A loop proline, met by several light-chain side chains, was the most distinctive residue of the site examined on the SCP2 sterol-binding domain-containing protein from unclassified Candidatus Dadabacteria. Variants of an antibody Fv were ranked against this target, each in comparison with the running best. All structures and binding effects described here were computed, and none was measured.

Target sequence: MLKDRLHIGFSETAEEEWNLIREKIGNGIELPLPDSGRWFEATLDGDNIKIEGAKLNVRPIMINPPETITFEDFKKVVDIYPDILKGGVQMMSGKLELQKTMTNFKYIFMLIYSLV

Starting design: VH: EVQLLESGGGLVQPGGSLRLSCAASGFTFSNYEMSWVRQAPGKGLEWVSSISDDGSDIYYADSVKGRFTISRDNSKNTLYLQMNSLRAEDTAVYYCARGYDEKRDIPNGYDVWGQGTTVTVSS VL: QAVLTQPASLSASPGASASLTCTLRSGINVYRYHIYWYQQKPGSPPQYLLRYFFDFFKQQGSGVPSRFSGSKDASANAGILLISGLQSEDEADYYCMIAHDFSHVFGGGTKLTVL

Folding the sequences together gives this model.
């Protein structure tokens, strides 16, 4: 099941997942968005993560200026992450407000889904 | 009714050329990535080439690079495949397939296929 | 090493379920891809069945019965096509596909026999 990939235990923290994701990003990684199939590039930007259109894929996202993911943004998504990955329309409905107020939500979600 | 209809297949000698056409109807052709997919007798499906909605992005399988040229004419709702330097291993049924919806950013896989046109490369 | 691997054949009884696998090559993570599925009967072109990324990002092909569904098995690095309530007309070849790098890659296909 999807939850087995996350390795979120009672002893792990959002900082541990953040550090894991940053390690896997390394010099940069490209991932798709599930809804459009357009691709983004994630790179390390100081203590943050920068999101741009993919450079090695024909269908980059159209983003200007680049988005920034902070640890605080990441932590907000981690707090709801198990509920989102359980699936179902009802679970998504309960989380729509965060999607509306957080422009980088979908990139954080995809980093967690693909790398953790 | 959404339809794709291939034509231009036939018997040709090695080293020869053929030009395939695919007529599209029932949808806005200029919104979609289009592809050619082939199937050799008794074998599986093999992607050949794709072209973006406006023709600005074109991709080929390694097996056909430099020999095949994909193109489209959006004013005629037609996809083309120019096949040069044909080889025996190019013998297959060639399908036209509709792909990505570029206008709506919908990641369609080949949701519409033609009936195929047969290319036979033989001495 | 093939990018996508499918078993060559699978048999199942009418009314039972068949689980068809599409395994991605080591180093290609199934969770990064839409998995597309096609059915092909002898003498006919392939027909689109569905695509699956995860449960809230999936799409059923037009007219495809709900007894066809997609999923992923992370431990096997595989996409899964589940066909429940098997009927004799489900006997066909089944292909998976992903858009990988700048190309589209098909699996070798599975011949499903219903007997």
């Amino acid at each position: 099941m999807l939850k087995d990939r996350l390795h979120i235990g009672f002893s792990e923290t959002a900082e541990e997942e953040w550090n894991l994701i940053r390690e896997k990003i390394g010099n940069g990684i490209e991932l798709p968005l599930p809804d459009s199939g357009r691709w983004f590039e994630a790179t390390l930007d100081g203590d943050n993560i920068k999101i741009e259109g993919a450079k090695l894929n024909v269908r980059p996202i159209m983003i200007n200026p680049p988005e920034t993911i902070t640890f605080e943004d990441f932590k907000k998504v981690v707090d709801i992450y198990p509920d989102i990955l359980k699936g179902g329309v009802q679970m998504m409905s309960g989380k729509l407000e965060l999607q509306k107020t957080m422009t980088n939500f979908k990139y954080i979600f995809m980093l967690i889904y693909s790398l953790v | 009714e959404v339809q794709l209809l291939e034509s231009g297949g036939g018997l040709v000698q090695p080293g020869g050329s053929l030009r395939l056409s695919c007529a599209a109807s029932g949808f806005t052709f200029s919104n979609y990535e289009m592809s050619w997919v082939r199937q050799a007798p008794g074998k599986g499906l093999e992607w050949v080439s794709s072209i973006s909605d406006d023709g600005s992005d074109i991709y080929y399988a390694d097996s056909v690079k430099g020999r095949f040229t994909i193109s489209r004419d959006n004013s005629k709702n037609t996809l083309y495949l120019q096949m040069n330097s044909l080889r025996a291993e190019d013998t297959a049924v060639y399908y036209c397939a509709r792909g990505y919806d570029e206008k709506r950013d919908i990641p369609n896989g080949y949701d519409v296929w033609g009936q195929g046109t047969t290319v036979t490369v033989s001495s | 090493q093939a990018v996508l691997t499918q078993p060559a054949s699978l048999s199942a009884s009418p009314g039972a379920s068949a689980s068809l696998t599409c395994t991605l090559r080591s180093g290609i993570n199934v969770y990064r891809y839409h998995i597309y599925w096609y059915q092909q009967k002898p003498g006919s072109p392939p027909q689109y069945l569905l695509r699956y990324f995860f449960d809230f990002f999936k799409q059923q092909g037009s007219g495809v019965p709900s007894r066809f569904s997609g999923s992923k098995d992370a431990s096997a690095n595989a996409g899964i096509l589940l066909i429940s309530g098997l009927q004799s007309e489900d006997e066909a070849d089944y292909y998976c596909m992903i858009a990988h790098d700048f190309s589209h890659v098909f699996g070798g296909g599975t011949k499903l026999t219903v007997l």

Residues were numbered sequentially along each chain, not by an antibody scheme. In the starting model, light CDR-L1 and CDR-L2 covered that proline, target Pro34, and a helix bearing target Tyr113. The heavy chain faced target Ser36, Arg38, Val58 and Arg59, while CDR-L3 lay along the target loop from Leu56 to Val58.

## Trial 1: heavy position 102

Scoring heavy p.Glu102Tyr suggested poorer binding to the target. The CDR-H3 glutamate had formed a salt bridge with target Arg59, and the tyrosine variant could not be placed with confidence. A bulky, neutral ring was presumably a poor substitute for a carboxylate facing arginine. The starting design remained the running best.

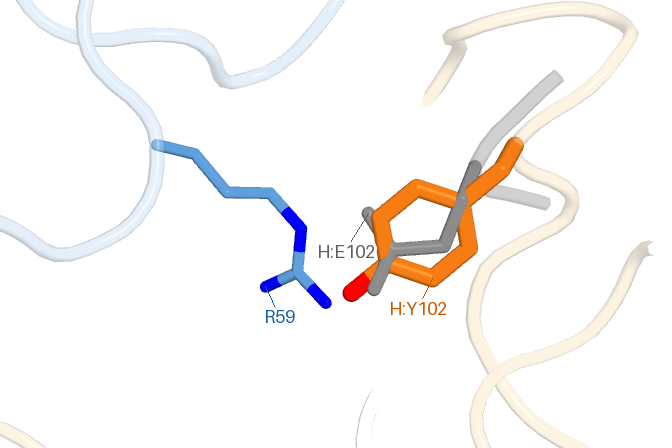
Heavy p.Glu102Tyr overlaid on the earlier pose near target Arg59, with the old side chain gray, the new one orange and target residues blue. Only one of the repeated predictions is pictured each time, with dashes for its possible hydrogen bonds; some don't hold up in repeat predictions, and the text doesn't count them.

## Trial 2: light position 101

Under light p.Asp101Arg, predicted affinity for the target went up. The CDR-L3 aspartate had only grazed target Asn57, whereas the arginine's backbone hydrogen-bonded to Asn57 and to the backbone of target Val58. Light Tyr33 also gained contact with target Trp39, while heavy Asp57 left target Val58. Since the new bonds came from the main chain, the swap may have helped by reseating the loop. It was carried forward.

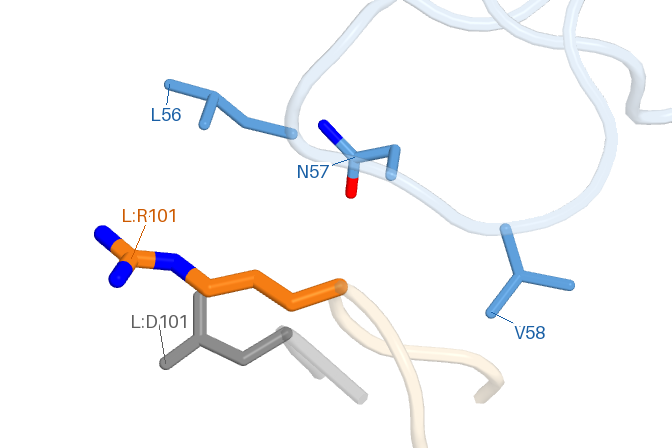
Light p.Asp101Arg with target Leu56, Asn57 and Val58.

## Trial 3: light position 54

Per the model, light p.Phe54Arg sharply lowered affinity for the target. The CDR-L2 phenylalanine had rested against target Phe109 and Tyr113, and with arginine no reliable pose emerged. This aromatic face of the helix probably suited a nonpolar ring far better than a charge that is costly to remove from water. The swap was dropped.

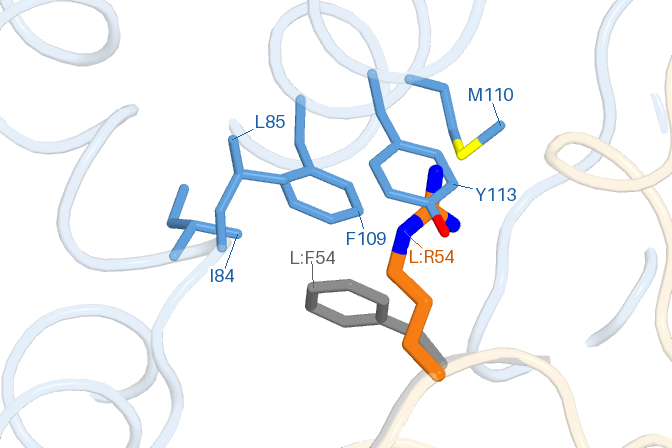
Light p.Phe54Arg overlaid on the earlier pose, with target Phe109, Met110 and Tyr113.

## Trial 4: light position 57

The light p.Phe57Ser variant, scored against the target, showed a predicted gain in affinity. The CDR-L2 phenylalanine had lain against target Pro34 and Asp35. Serine gave up the Asp35 contact, but still touched Pro34 and added a hydrogen bond to its backbone. A small hydroxyl apparently matched this polar edge of the loop better than a ring did. The variant became the running best.

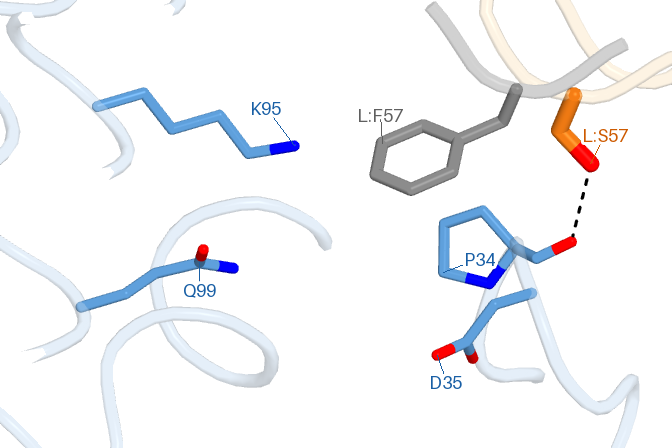
Light p.Phe57Ser with target Pro34, Asp35, Lys95 and Gln99.

## Trial 5: light position 29

For light p.Asn29Val, the computed binding verdict was neutral. In the running best, this CDR-L1 asparagine only brushed target Ser114 and Val116. Valine made no persistent target contact, although light Phe56 gained one with target Gly88. The position seemed to contribute little, and asparagine stayed.

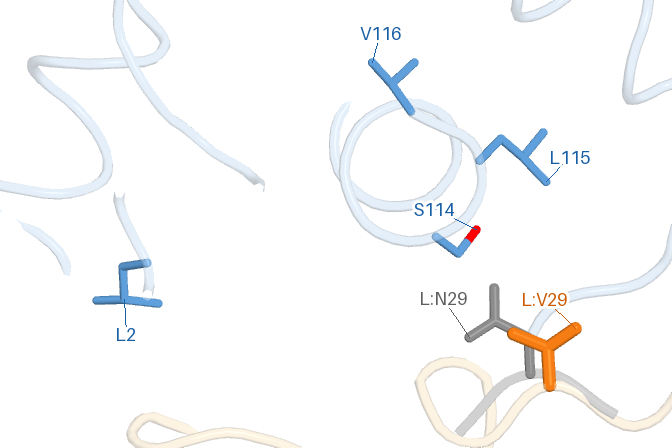
Light p.Asn29Val with target Ser114, Leu115 and Val116.

## Trial 6: light position 51

Scoring light p.Arg51Gln pointed to better predicted binding. This framework arginine had made marginal contact with target Pro34, and glutamine had no steady target partner. Elsewhere, heavy Pro107 gained contact with target Gly37, and light Arg32 with target Ile29. The benefit was probably indirect, with a shorter, uncharged side chain letting nearby loops settle. The swap was kept.

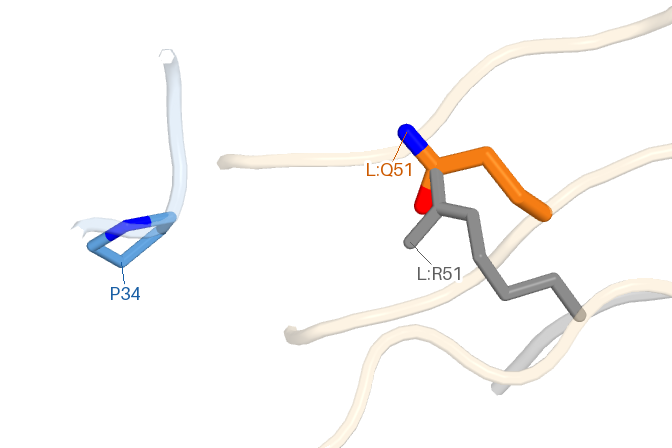
Light p.Arg51Gln with target Pro34.

## Trial 7: heavy position 107

Under heavy p.Pro107Gln, modelled affinity fell steeply. The CDR-H3 proline had fitted against target Asp35, Ser36 and Gly37, and the glutamine variant had no well-defined pose. Proline likely supplied both a compact surface and a restrained backbone, which a long, flexible amide could not offer. The running best was unchanged.

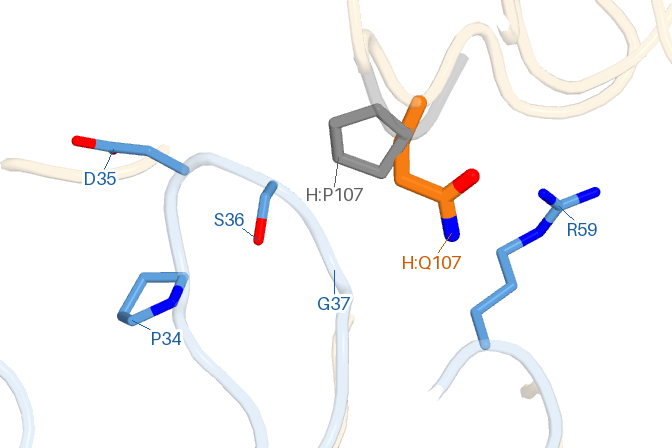
Heavy p.Pro107Gln overlaid on the earlier pose, with target Asp35, Ser36 and Gly37.

## Trial 8: light position 101

Per the model, light p.Arg101Lys probably did not alter affinity. Lysine kept the hydrogen bond from its backbone to target Asn57 but lacked the one to target Val58, which therefore appeared dispensable. Either long, basic side chain seemed to serve where aspartate had done less well. Arginine was retained.

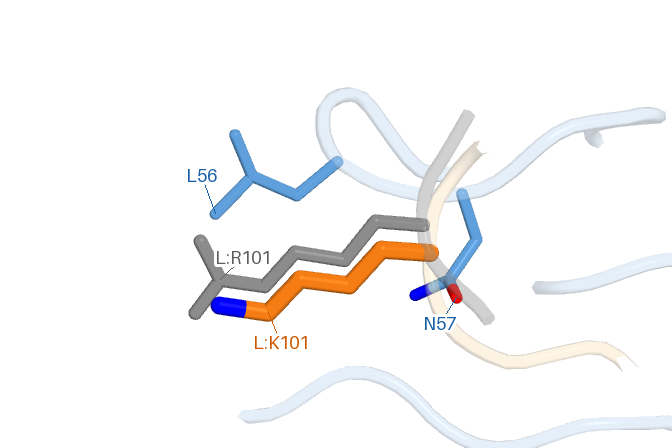
Light p.Arg101Lys with target Leu56 and Asn57.

## Trial 9: light position 34

The light p.His34Asn variant, scored against the target, showed a large loss in predicted affinity. The CDR-L1 histidine had both pressed against target Pro34 and hydrogen-bonded to its backbone. With asparagine, the complex could not be modelled confidently. Asparagine can also donate a hydrogen bond, so the reach and flat face of the imidazole may have been what mattered. Histidine stayed.

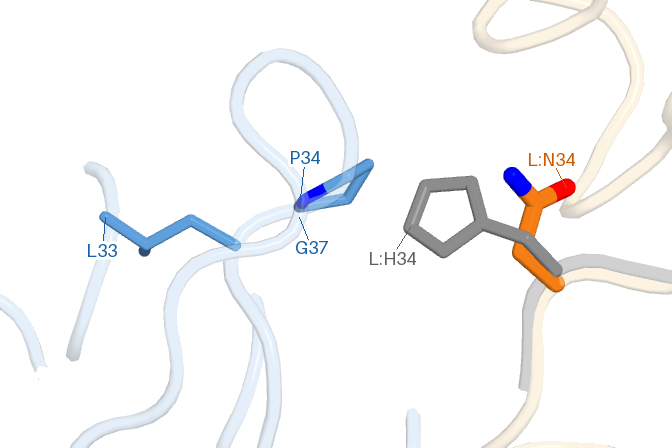
Light p.His34Asn overlaid on the earlier pose, with target Leu33, Pro34 and Gly37.

## Trial 10: light position 53

For light p.Phe53Ile, the predicted binding verdict was strongly unfavorable. This CDR-L2 phenylalanine had spanned target Pro32, Pro34, Met110 and Tyr113, linking the proline segment to the helix. The isoleucine variant gave no dependable pose and was set aside. Hydrophobicity alone was apparently insufficient, perhaps because a branched side chain could not cover the same surface as a ring.

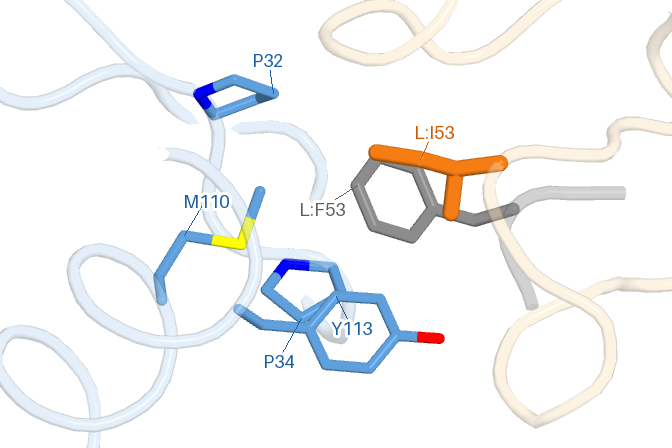
Light p.Phe53Ile with target Pro32, Pro34, Met110 and Tyr113.

## Trial 11: heavy position 100

Scoring heavy p.Tyr100Phe predicted much poorer binding. The CDR-H3 ring still leaned on target Arg59, but without the hydroxyl its hydrogen bond to the backbone of target Ser36 disappeared. Heavy Glu33 also lost its salt bridge to target Arg59, and heavy Pro107 its contact with target Gly37, while heavy Asp105 came against target Ser36. The hydroxyl thus seemed to help position its neighbors. Tyrosine was kept.

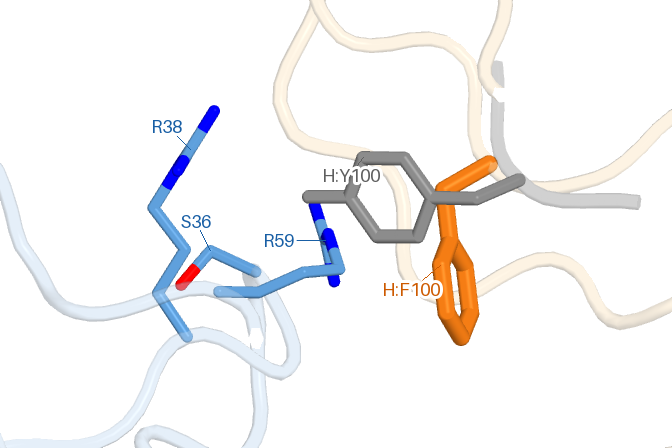
Heavy p.Tyr100Phe with target Ser36, Arg38 and Arg59.

## Trial 12: light position 31

Under light p.Tyr31Arg, computed affinity rose. Like the tyrosine before it, the CDR-L1 arginine lay against target Tyr113, but it also hydrogen-bonded to that residue's backbone. Light Arg32 gained a hydrogen bond to target Ser114, and light Phe56 a contact with target Met92. A long side chain tipped with donors plausibly allowed packing and bonding at once. The variant became the running best.

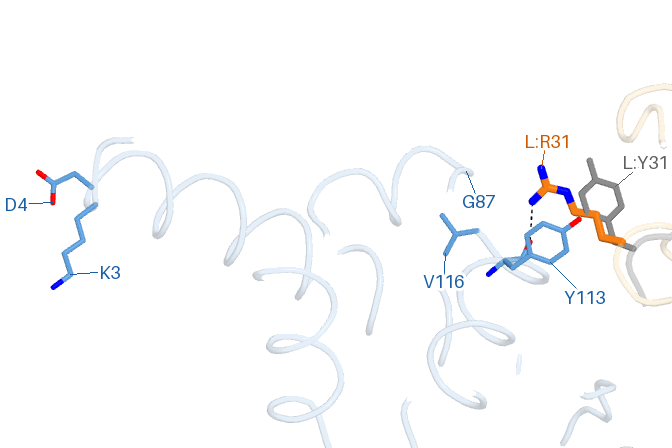
Light p.Tyr31Arg with target Asp4, Gly87, Tyr113 and Val116.

## Trial 13: light position 32

Per the model, light p.Arg32Lys left affinity about the same. Lysine preserved this CDR-L1 position's contact with target Leu31 but lost the hydrogen bond to target Ser114. That bond seemed to add little, and either aliphatic stem could lie against the leucine. The swap was not adopted.

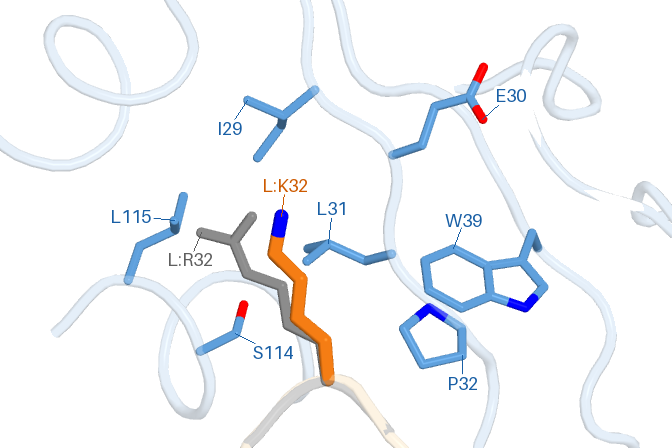
Light p.Arg32Lys with target Ile29, Leu31 and Ser114.

## Trial 14: heavy position 59

The heavy p.Tyr59Val variant, scored against the target, showed essentially no change in predicted affinity. The CDR-H2 tyrosine had rested on target Val58, which the smaller valine scarcely reached. Heavy Asp57 regained contact with that target residue, possibly compensating. The running best kept tyrosine.

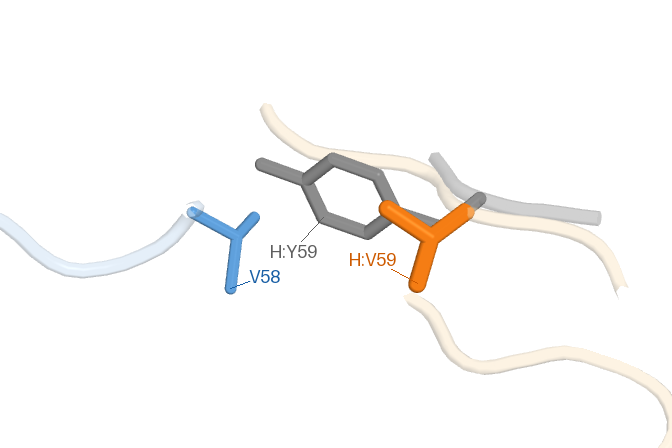
Heavy p.Tyr59Val with target Val58.

## Trial 15: light position 102

For light p.Phe102Lys, the modelled binding verdict was neutral. The CDR-L3 phenylalanine had covered target Leu56, Asn57 and Val58. Lysine held only Val58, while light Arg101 took up contact with target Leu56. This stretch may have been exposed enough to accept a charged tip. Phenylalanine remained.

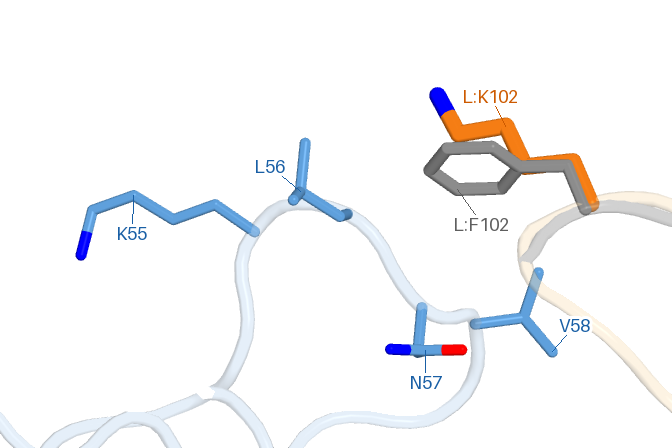
Light p.Phe102Lys with target Lys55, Leu56, Asn57 and Val58.

## Trial 16: heavy position 100

Scoring heavy p.Tyr100Asp indicated far weaker predicted binding. Aspartate maintained contact with target Arg59 and even formed a salt bridge with it, but heavy Glu33 lost its own. The hydrogen bond to the backbone of target Ser36 also vanished, although heavy Asp105 gained contact with that serine. Phenylalanine had incurred both losses too, suggesting that neither a ring nor a charge could replace the precisely placed hydroxyl. The swap was rejected.

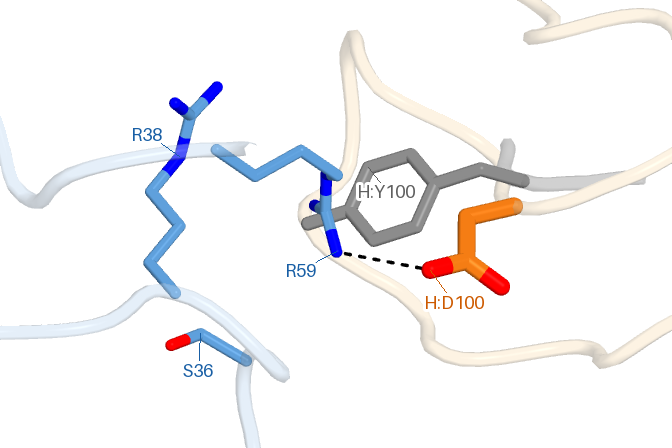
Heavy p.Tyr100Asp with target Ser36, Arg38 and Arg59.

## Trial 17: light position 31

Under light p.Arg31Lys, expected affinity held steady. Lysine reproduced both the packing against target Tyr113 and the hydrogen bond to its backbone, consistent with a preference for a long donor side chain and no special need for guanidinium. Arginine stayed in place.

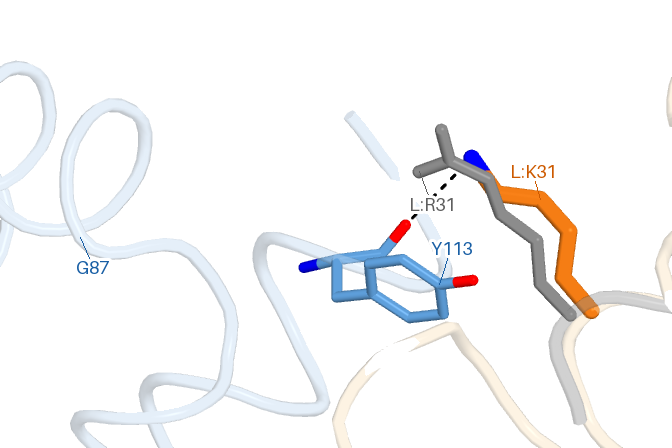
Light p.Arg31Lys with target Gly87 and Tyr113.

## The final design and the preferences of the site

The best design overall carried light p.Tyr31Arg + p.Arg51Gln + p.Phe57Ser + p.Asp101Arg, with the heavy chain unchanged. It ranked far above the start in predicted binding, and its interface was modelled with confidence.

Final design: VH: EVQLLESGGGLVQPGGSLRLSCAASGFTFSNYEMSWVRQAPGKGLEWVSSISDDGSDIYYADSVKGRFTISRDNSKNTLYLQMNSLRAEDTAVYYCARGYDEKRDIPNGYDVWGQGTTVTVSS VL: QAVLTQPASLSASPGASASLTCTLRSGINVRRYHIYWYQQKPGSPPQYLLQYFFDFSKQQGSGVPSRFSGSKDASANAGILLISGLQSEDEADYYCMIAHRFSHVFGGGTKLTVL

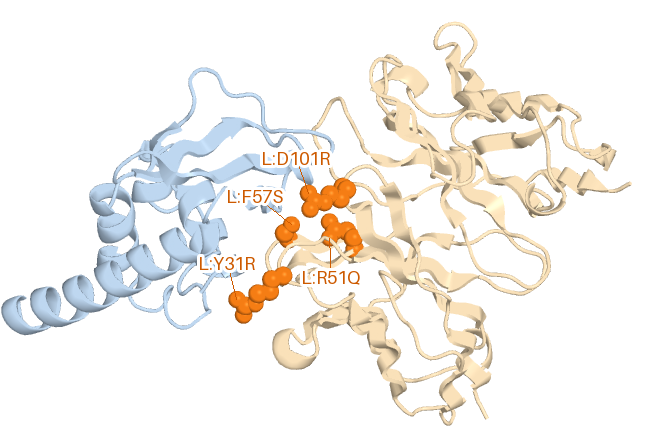
The whole final complex, with the target pale blue, the binder pale orange and the side chains that differ from the start as orange spheres.

The predictions favored a binder that enclosed target Pro34 and the neighboring helix with rings, namely histidine at light 34 and phenylalanines at light 53 and 54. Around these, they favored hydrogen bonds to the target backbone, from a small hydroxyl at light 57 and from arginine or lysine at light 31. A long basic residue was preferred to aspartate at light 101, and glutamine to arginine at light 51. On the heavy chain, they favored tyrosine at 100 reaching target Ser36, proline at 107 against the same loop, and glutamate at 102 facing target Arg59.

Light 29, 32 and 102 and heavy 59 each tolerated the one substitution tried. The changes to avoid, by these predictions, were placing a charge against the aromatic face of the target helix, replacing the rings at light 34 or 53 with smaller side chains, and giving up the hydroxyl, the proline or the Arg59-facing carboxylate of heavy CDR-H3.